# Designing a minibinder against an Rrf2 family regulator

The target is an Rrf2 family transcriptional regulator from a Chitinophagaceae bacterium.

Target sequence: MFSKTCEYGLRACVFIAIKSEKGRKLGIQEIAKEIESPMYFTGKILQNLVKAKIISSAKGPNGGFFIPPDARDITLIKILEVLGCDSFFHQCALGLKDCSDNHPCPMHHEFKPFREGLLELLTNTTIQQLASDIRLGKGYITNLNIQKK

Starting binder sequence: GLSLEDIDEEDFDPDYIKKVLRALMEALRQGDEEAYEEVIQILAHYIKIYDQLMLNPSDEDRDELEEIQELLDEFLEEFGDEEFEEKLIDYAAQ

In silico complex, binder last:
């Protein structure tokens, strides 16, 4: 559904949120290892997220990436928009570029509720909620194969 | 075609590598499908070098890191779609 860049970005934000509640700031190497991405790509993703004010960074020996404890909630749709993965919500089910209420494909009216339902889910889900769910044992953000080795 | 064996890591010359990448991108535009793989292999090679230098950076490595960063930024900005980036990430992770 989403590109590797967006998958990595979502996982990075959730990981940072989990560790930021413990007061930690994270370096690029630790984040890259957790999300299973090369450090070059991790760095580009983190730079974009800092530029959009999704996450924060601090310089110096105790620096790193973090989410302040009093930060506003960060929705999944906002992260996807920042990283360029929101095209699905404007996409025709059959791929027609001119598909609209005024020029519908045969599936337009039936597909629209599913697209809007997904958008509503991503608009109402925050990385803080996902981080809380993970701390409560309600899910994972890493693959089992990497955890075993 | 150009191979990684033609590129000496100890003699990194970013202007030369950029010329090679631009020539490969021109060949790709003209239908040379082997150029696609060569671009990916060269970029993945420098992503691996970047990652390795980042593990234990030194003052001597700082200029090389910046030059590799600029090279990667330029060619990923000019030439990048979702499928290309996924393949590049897979090669760089090997």

Every structure and outcome described here comes from computational prediction, and none has been measured.

## Binder helices 3 and 4

The first candidate, L72V, is predicted to be harmless. On binder helix 3, L72 rests against target Y40, and the shorter valine keeps that contact. Elsewhere, binder L76 loses target Y40 and F41, while binder E86 and A93 pick up target S3 and P38, respectively. These shifts may offset one another. The starting design remains the parent sequence, the best design so far and the basis for the next candidate.

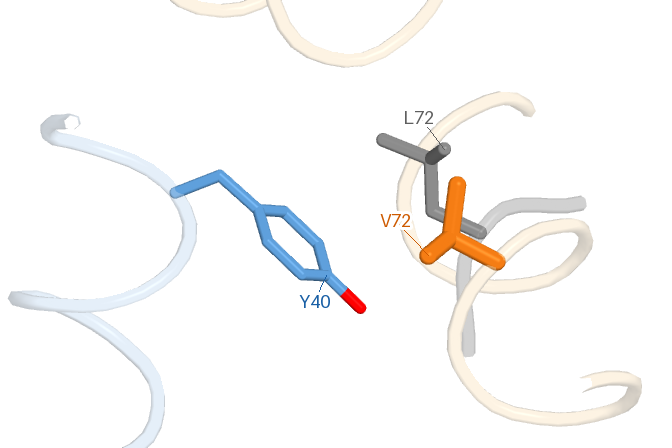
L72V beside target Y40, with the old side chain in gray, the new one in orange and the target in blue. In every panel, a dashed line is a polar contact in that particular model; the text follows the consensus of the predictions, so the two can differ.

L72A/E82P/E85A is predicted to be very harmful. In the parent sequence, L72 meets target Y40, while on helix 4, E82 meets target S3 and E85 grazes target T5. The candidate cannot be placed reliably on the target. Proline may disturb helix 4, but the three mutations cannot be judged separately.

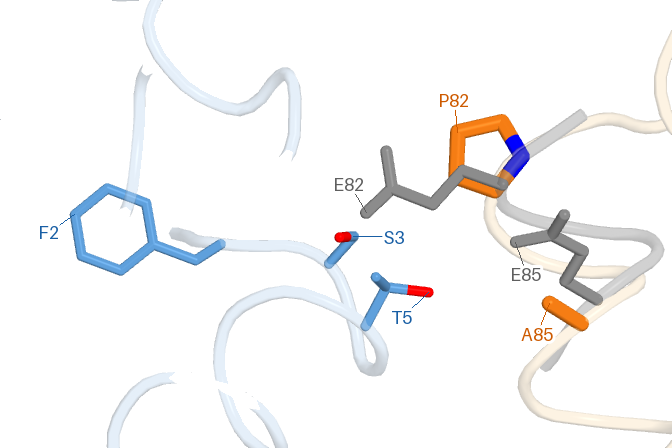
E82P and E85A, overlaid on the parent's pose, near target F2, S3 and T5.

E86D is predicted to be helpful. Binder E86 lies against target K4, whereas aspartate contacts both S3 and K4 and hydrogen-bonds to the K4 backbone. Being one methylene shorter, it probably holds the same charge at a better distance from the backbone NH. Binder D90 also gains contact with target K4, and binder A93 with target P38. This candidate becomes the parent sequence.

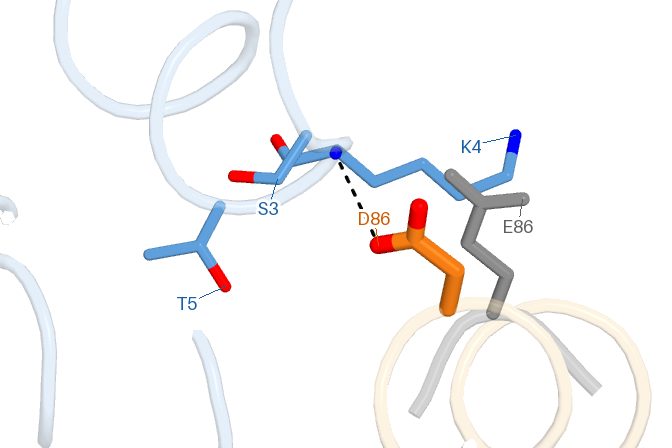
E86D with target S3, K4 and T5.

For L55E/E82T/D86L, the predicted effect is very harmful. No dependable bound arrangement emerges. Leucine cannot reproduce a side-chain hydrogen bond from binder D86, and threonine may not reach the target S3 backbone as E82 now does. On helix 2, glutamate puts a charge where L55 meets target Q29 and M39. Any of these could contribute.

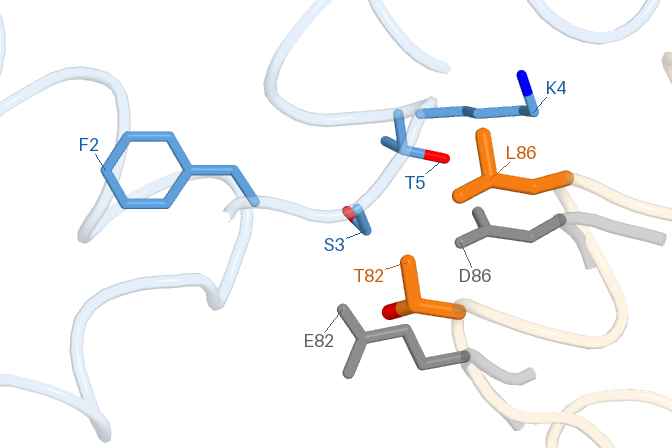
E82T and D86L, superimposed on the parent's pose, with target F2, S3, K4 and T5.

L55T/D73H/D86R is also predicted to be very harmful, leaving the binder's placement uncertain. In the parent sequence, D73 hydrogen-bonds to target Y40 and forms a salt bridge with target K44. The candidate removes that acid, shortens the side chain facing target M39 and puts a positive charge beside target K4. Poorer charge matching is a plausible cause, though no mutation is isolated.

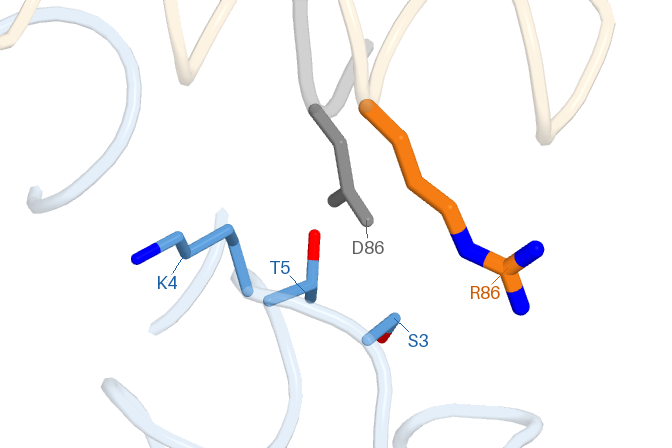
D86R with target S3, K4 and T5.

## Around target P38, M39 and Y40

L72M is predicted to be harmful. Methionine still touches target Y40, but binder D73 loses its hydrogen bonds to that tyrosine, and binder L76 loses target F41. The longer side chain may shift how helix 3 sits, keeping its own contact at its neighbors' expense.

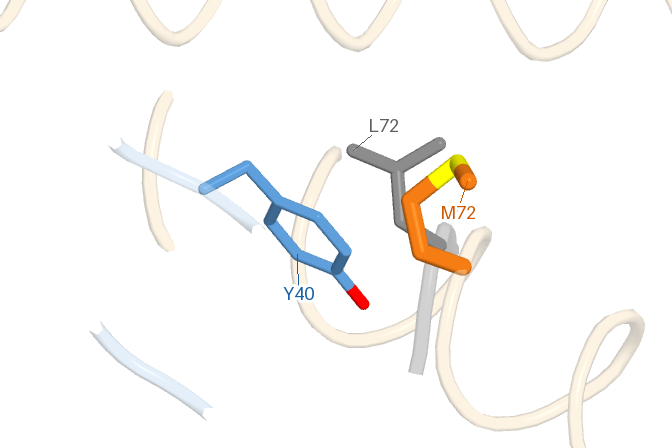
L72M next to target Y40.

The prediction for D51R is that it is very harmful. On binder helix 2, D51 nestles against target P38 and M39 and hydrogen-bonds to the backbone of M39 and Y40. A small carboxylate is well suited to accepting bonds from backbone NH groups. Arginine is long, positive and a donor, which likely explains why no convincing complex is modelled.

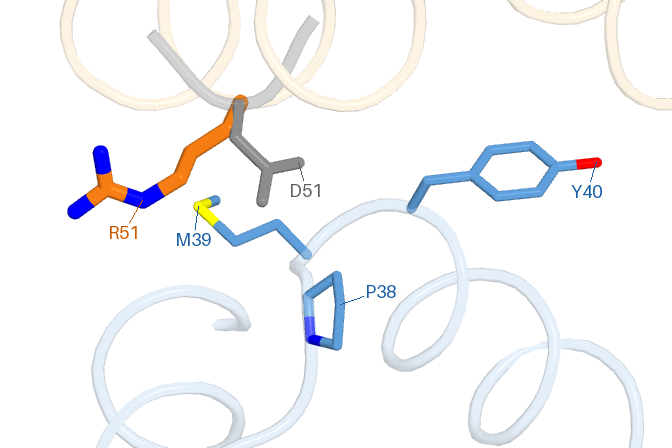
D51R with target P38, M39 and Y40.

Together, Q69K/E77D/A93K are predicted to be helpful. On helix 3, residue 69 only brushes target Y40 before and after, and residue 77 goes from no lasting contact to a faint one with target K44. On helix 4, K93 keeps alanine's contact with target P38 and adds hydrogen bonds to target Y8 and the E36 backbone, while binder D90 stops packing against target K4. Lysine's reach and donor group make A93K the likeliest contributor, but it is not tested alone. All three mutations enter the parent sequence.

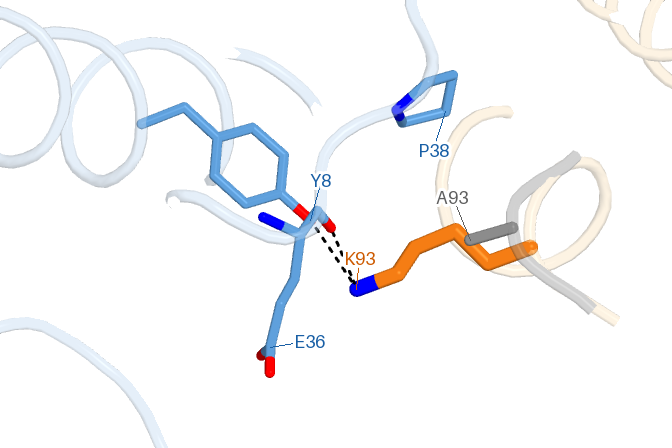
A93K with target Y8, E36 and P38.

## Binder helices 2 and 4 and target F41

L88V is predicted to be harmless. Both side chains on helix 4 lie against target F41, so a smaller hydrophobic residue appears sufficient. Other contacts are traded: binder E85 gains a hydrogen bond to target T5, for example, while binder M54 loses target M39. With no net benefit, the parent sequence keeps L88.

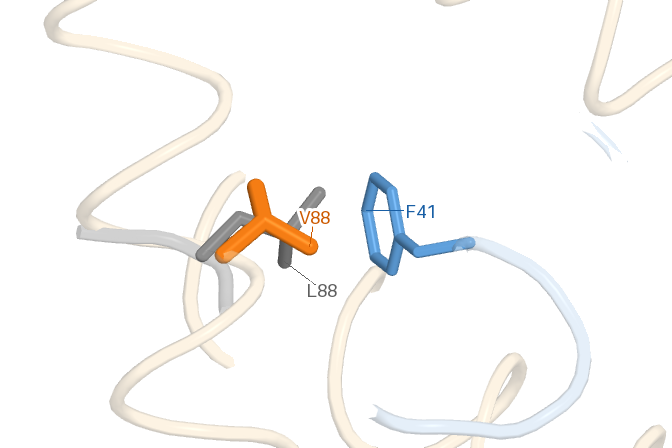
L88V against target F41.

H45F is neutral in the prediction and is not carried forward. Although it belongs to binder helix 2, neither histidine nor phenylalanine makes a persistent target contact here, which fits the lack of effect.

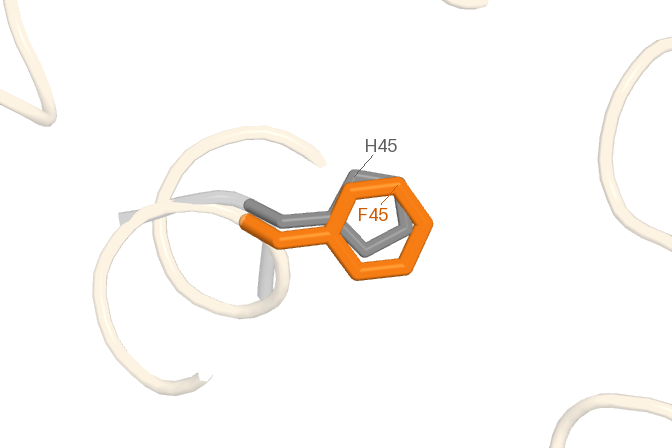
H45F, with no target residue near enough to be drawn.

I47V, on the same helix, is predicted to be harmless. Valine retains isoleucine's contacts with target Y40 and F41. Both residues are branched and nonpolar, and the aromatic pair seems not to need the extra carbon. The parent sequence is unchanged.

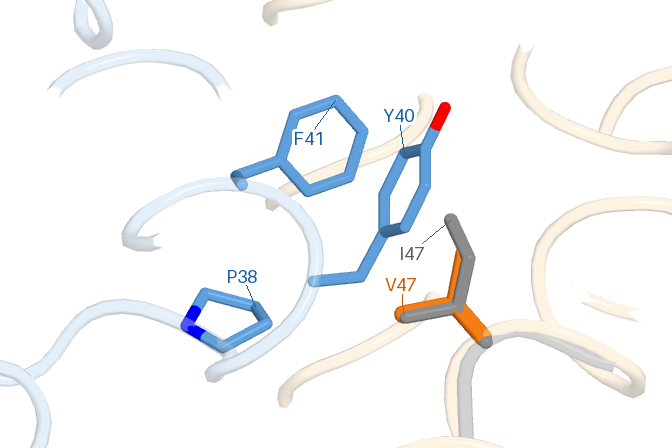
I47V with target P38, Y40 and F41.

With I89L, the predicted effect is harmful. On binder helix 4, I89 fits among target K4, Y8, P38 and F41. Leucine loses P38, and binder L76 also parts from target F41. Because the two residues are isomers, the position of the branch probably matters more here than overall hydrophobicity.

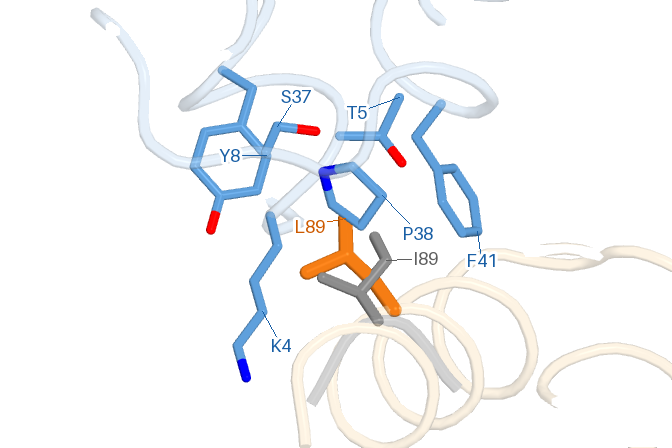
I89L among target K4, Y8, P38 and F41.

## Binder helices 2 and 3 against target M39 and Y40

M54V/L55A/D73F is predicted to be very harmful. Binder V54 still contacts target M39, but A55 hardly reaches Q29 and M39, and F73 only skims target Y40, without aspartate's hydrogen bonds. Binder L76 also loses target F41. A new salt bridge from binder E85 to target K44 apparently cannot make up for the combined losses.

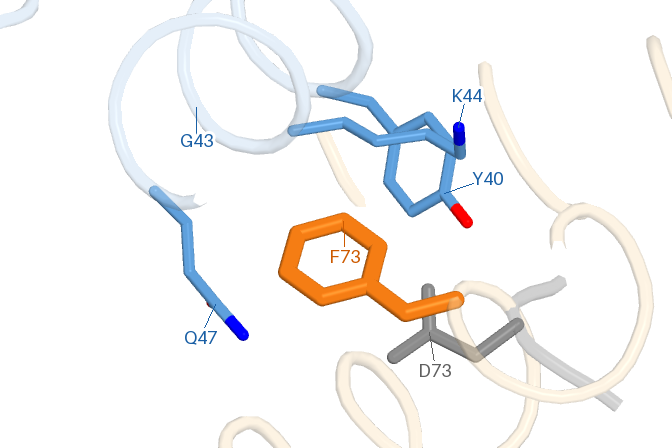
D73F with target Y40, G43, K44 and Q47.

L55V/L72M/A92P comes out as harmful in the prediction. Binder V55 retains only a trace of leucine's contact with target Q29 and M39, while M72 stays on target Y40. P92 gives up alanine's slight contact with target P38, and neighboring K93 loses P38 too. Gains elsewhere, including a hydrogen bond from binder D90 to target Y8, do not compensate. L72M is unfavorable alone in an earlier parent sequence, but the shorter residue at 55 and a proline in helix 4 may also contribute.

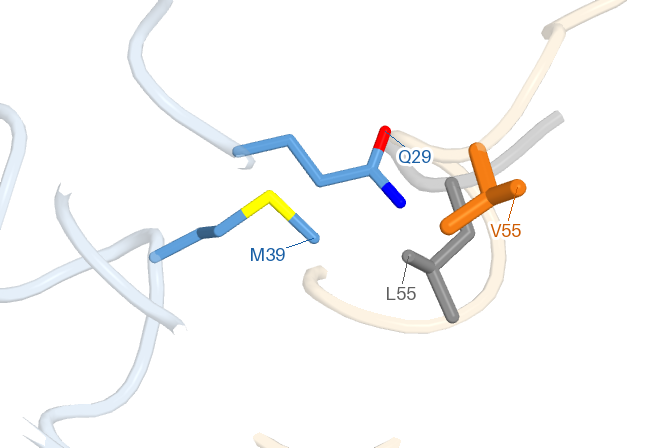
L55V near target Q29 and M39.

On its own, L72A is predicted to be harmless, and the parent sequence stays as it is. Even alanine maintains the contact with target Y40. Position 72 thus tolerates alanine and valine but not methionine, suggesting that extra length costs more than lost bulk. This also hints that the trouble with L72A/E82P/E85A involves its helix 4 mutations, although the parent sequences differ.

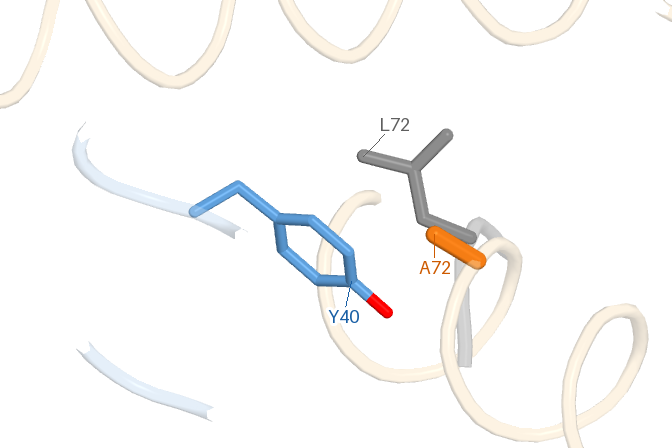
L72A beside target Y40.

D73E/L76M/E85D is predicted to be harmful. Binder M76 preserves leucine's contacts with target Y40 and F41, and residue 85 remains marginal, still grazing target F41 but no longer T5. The clearest change is at binder position 73, where glutamate keeps the charge yet loses the hydrogen bonds to Y40. Aspartate's length may therefore matter, though position 73 is never mutated alone.

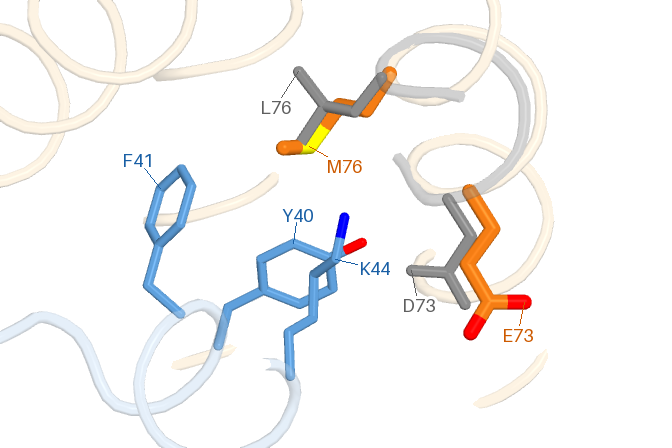
L76M and D73E with target Y40, F41 and K44.

## The whole interface

The best design carries Q69K/E77D/E86D/A93K. It is predicted to be far better than the starting binder, and its interface is modelled with confidence.

Final binder sequence: GLSLEDIDEEDFDPDYIKKVLRALMEALRQGDEEAYEEVIQILAHYIKIYDQLMLNPSDEDRDELEEIKELLDEFLDEFGDEEFEDKLIDYAKQ

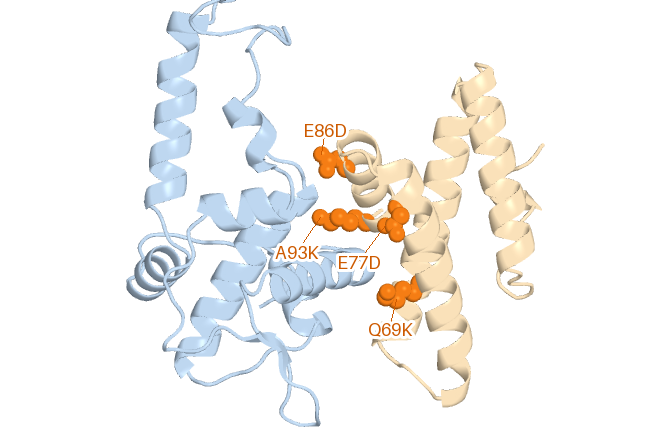
The final complex, with the target in pale blue, the binder in pale orange and side chains that differ from the start as orange spheres.

The predictions favor a largely hydrophobic surface over target P38, M39, Y40 and F41, supplied by binder I47, Y50, M54, L55, L72, L76, L88 and I89. Positions 47, 72 and 88 each accept a smaller nonpolar residue, whereas 89 prefers isoleucine to leucine. Leucine is the safest choice at 55, although its replacements appear only in combinations.

Around that surface, the models favor precisely placed polar groups. Binder D51 bonds to the backbone of target M39 and Y40, D73 to Y40, and E82 and D86 to the backbone of S3 and K4, respectively. In the final model, binder D90 forms a salt bridge with target K4, and binder K93 reaches target Y8 and E36.

The predictions argue against arginine at binder position 51, methionine at 72 and leucine at 89. Less directly, they discourage prolines in helix 4, replacing D73, and giving up the acids at 82 and 86.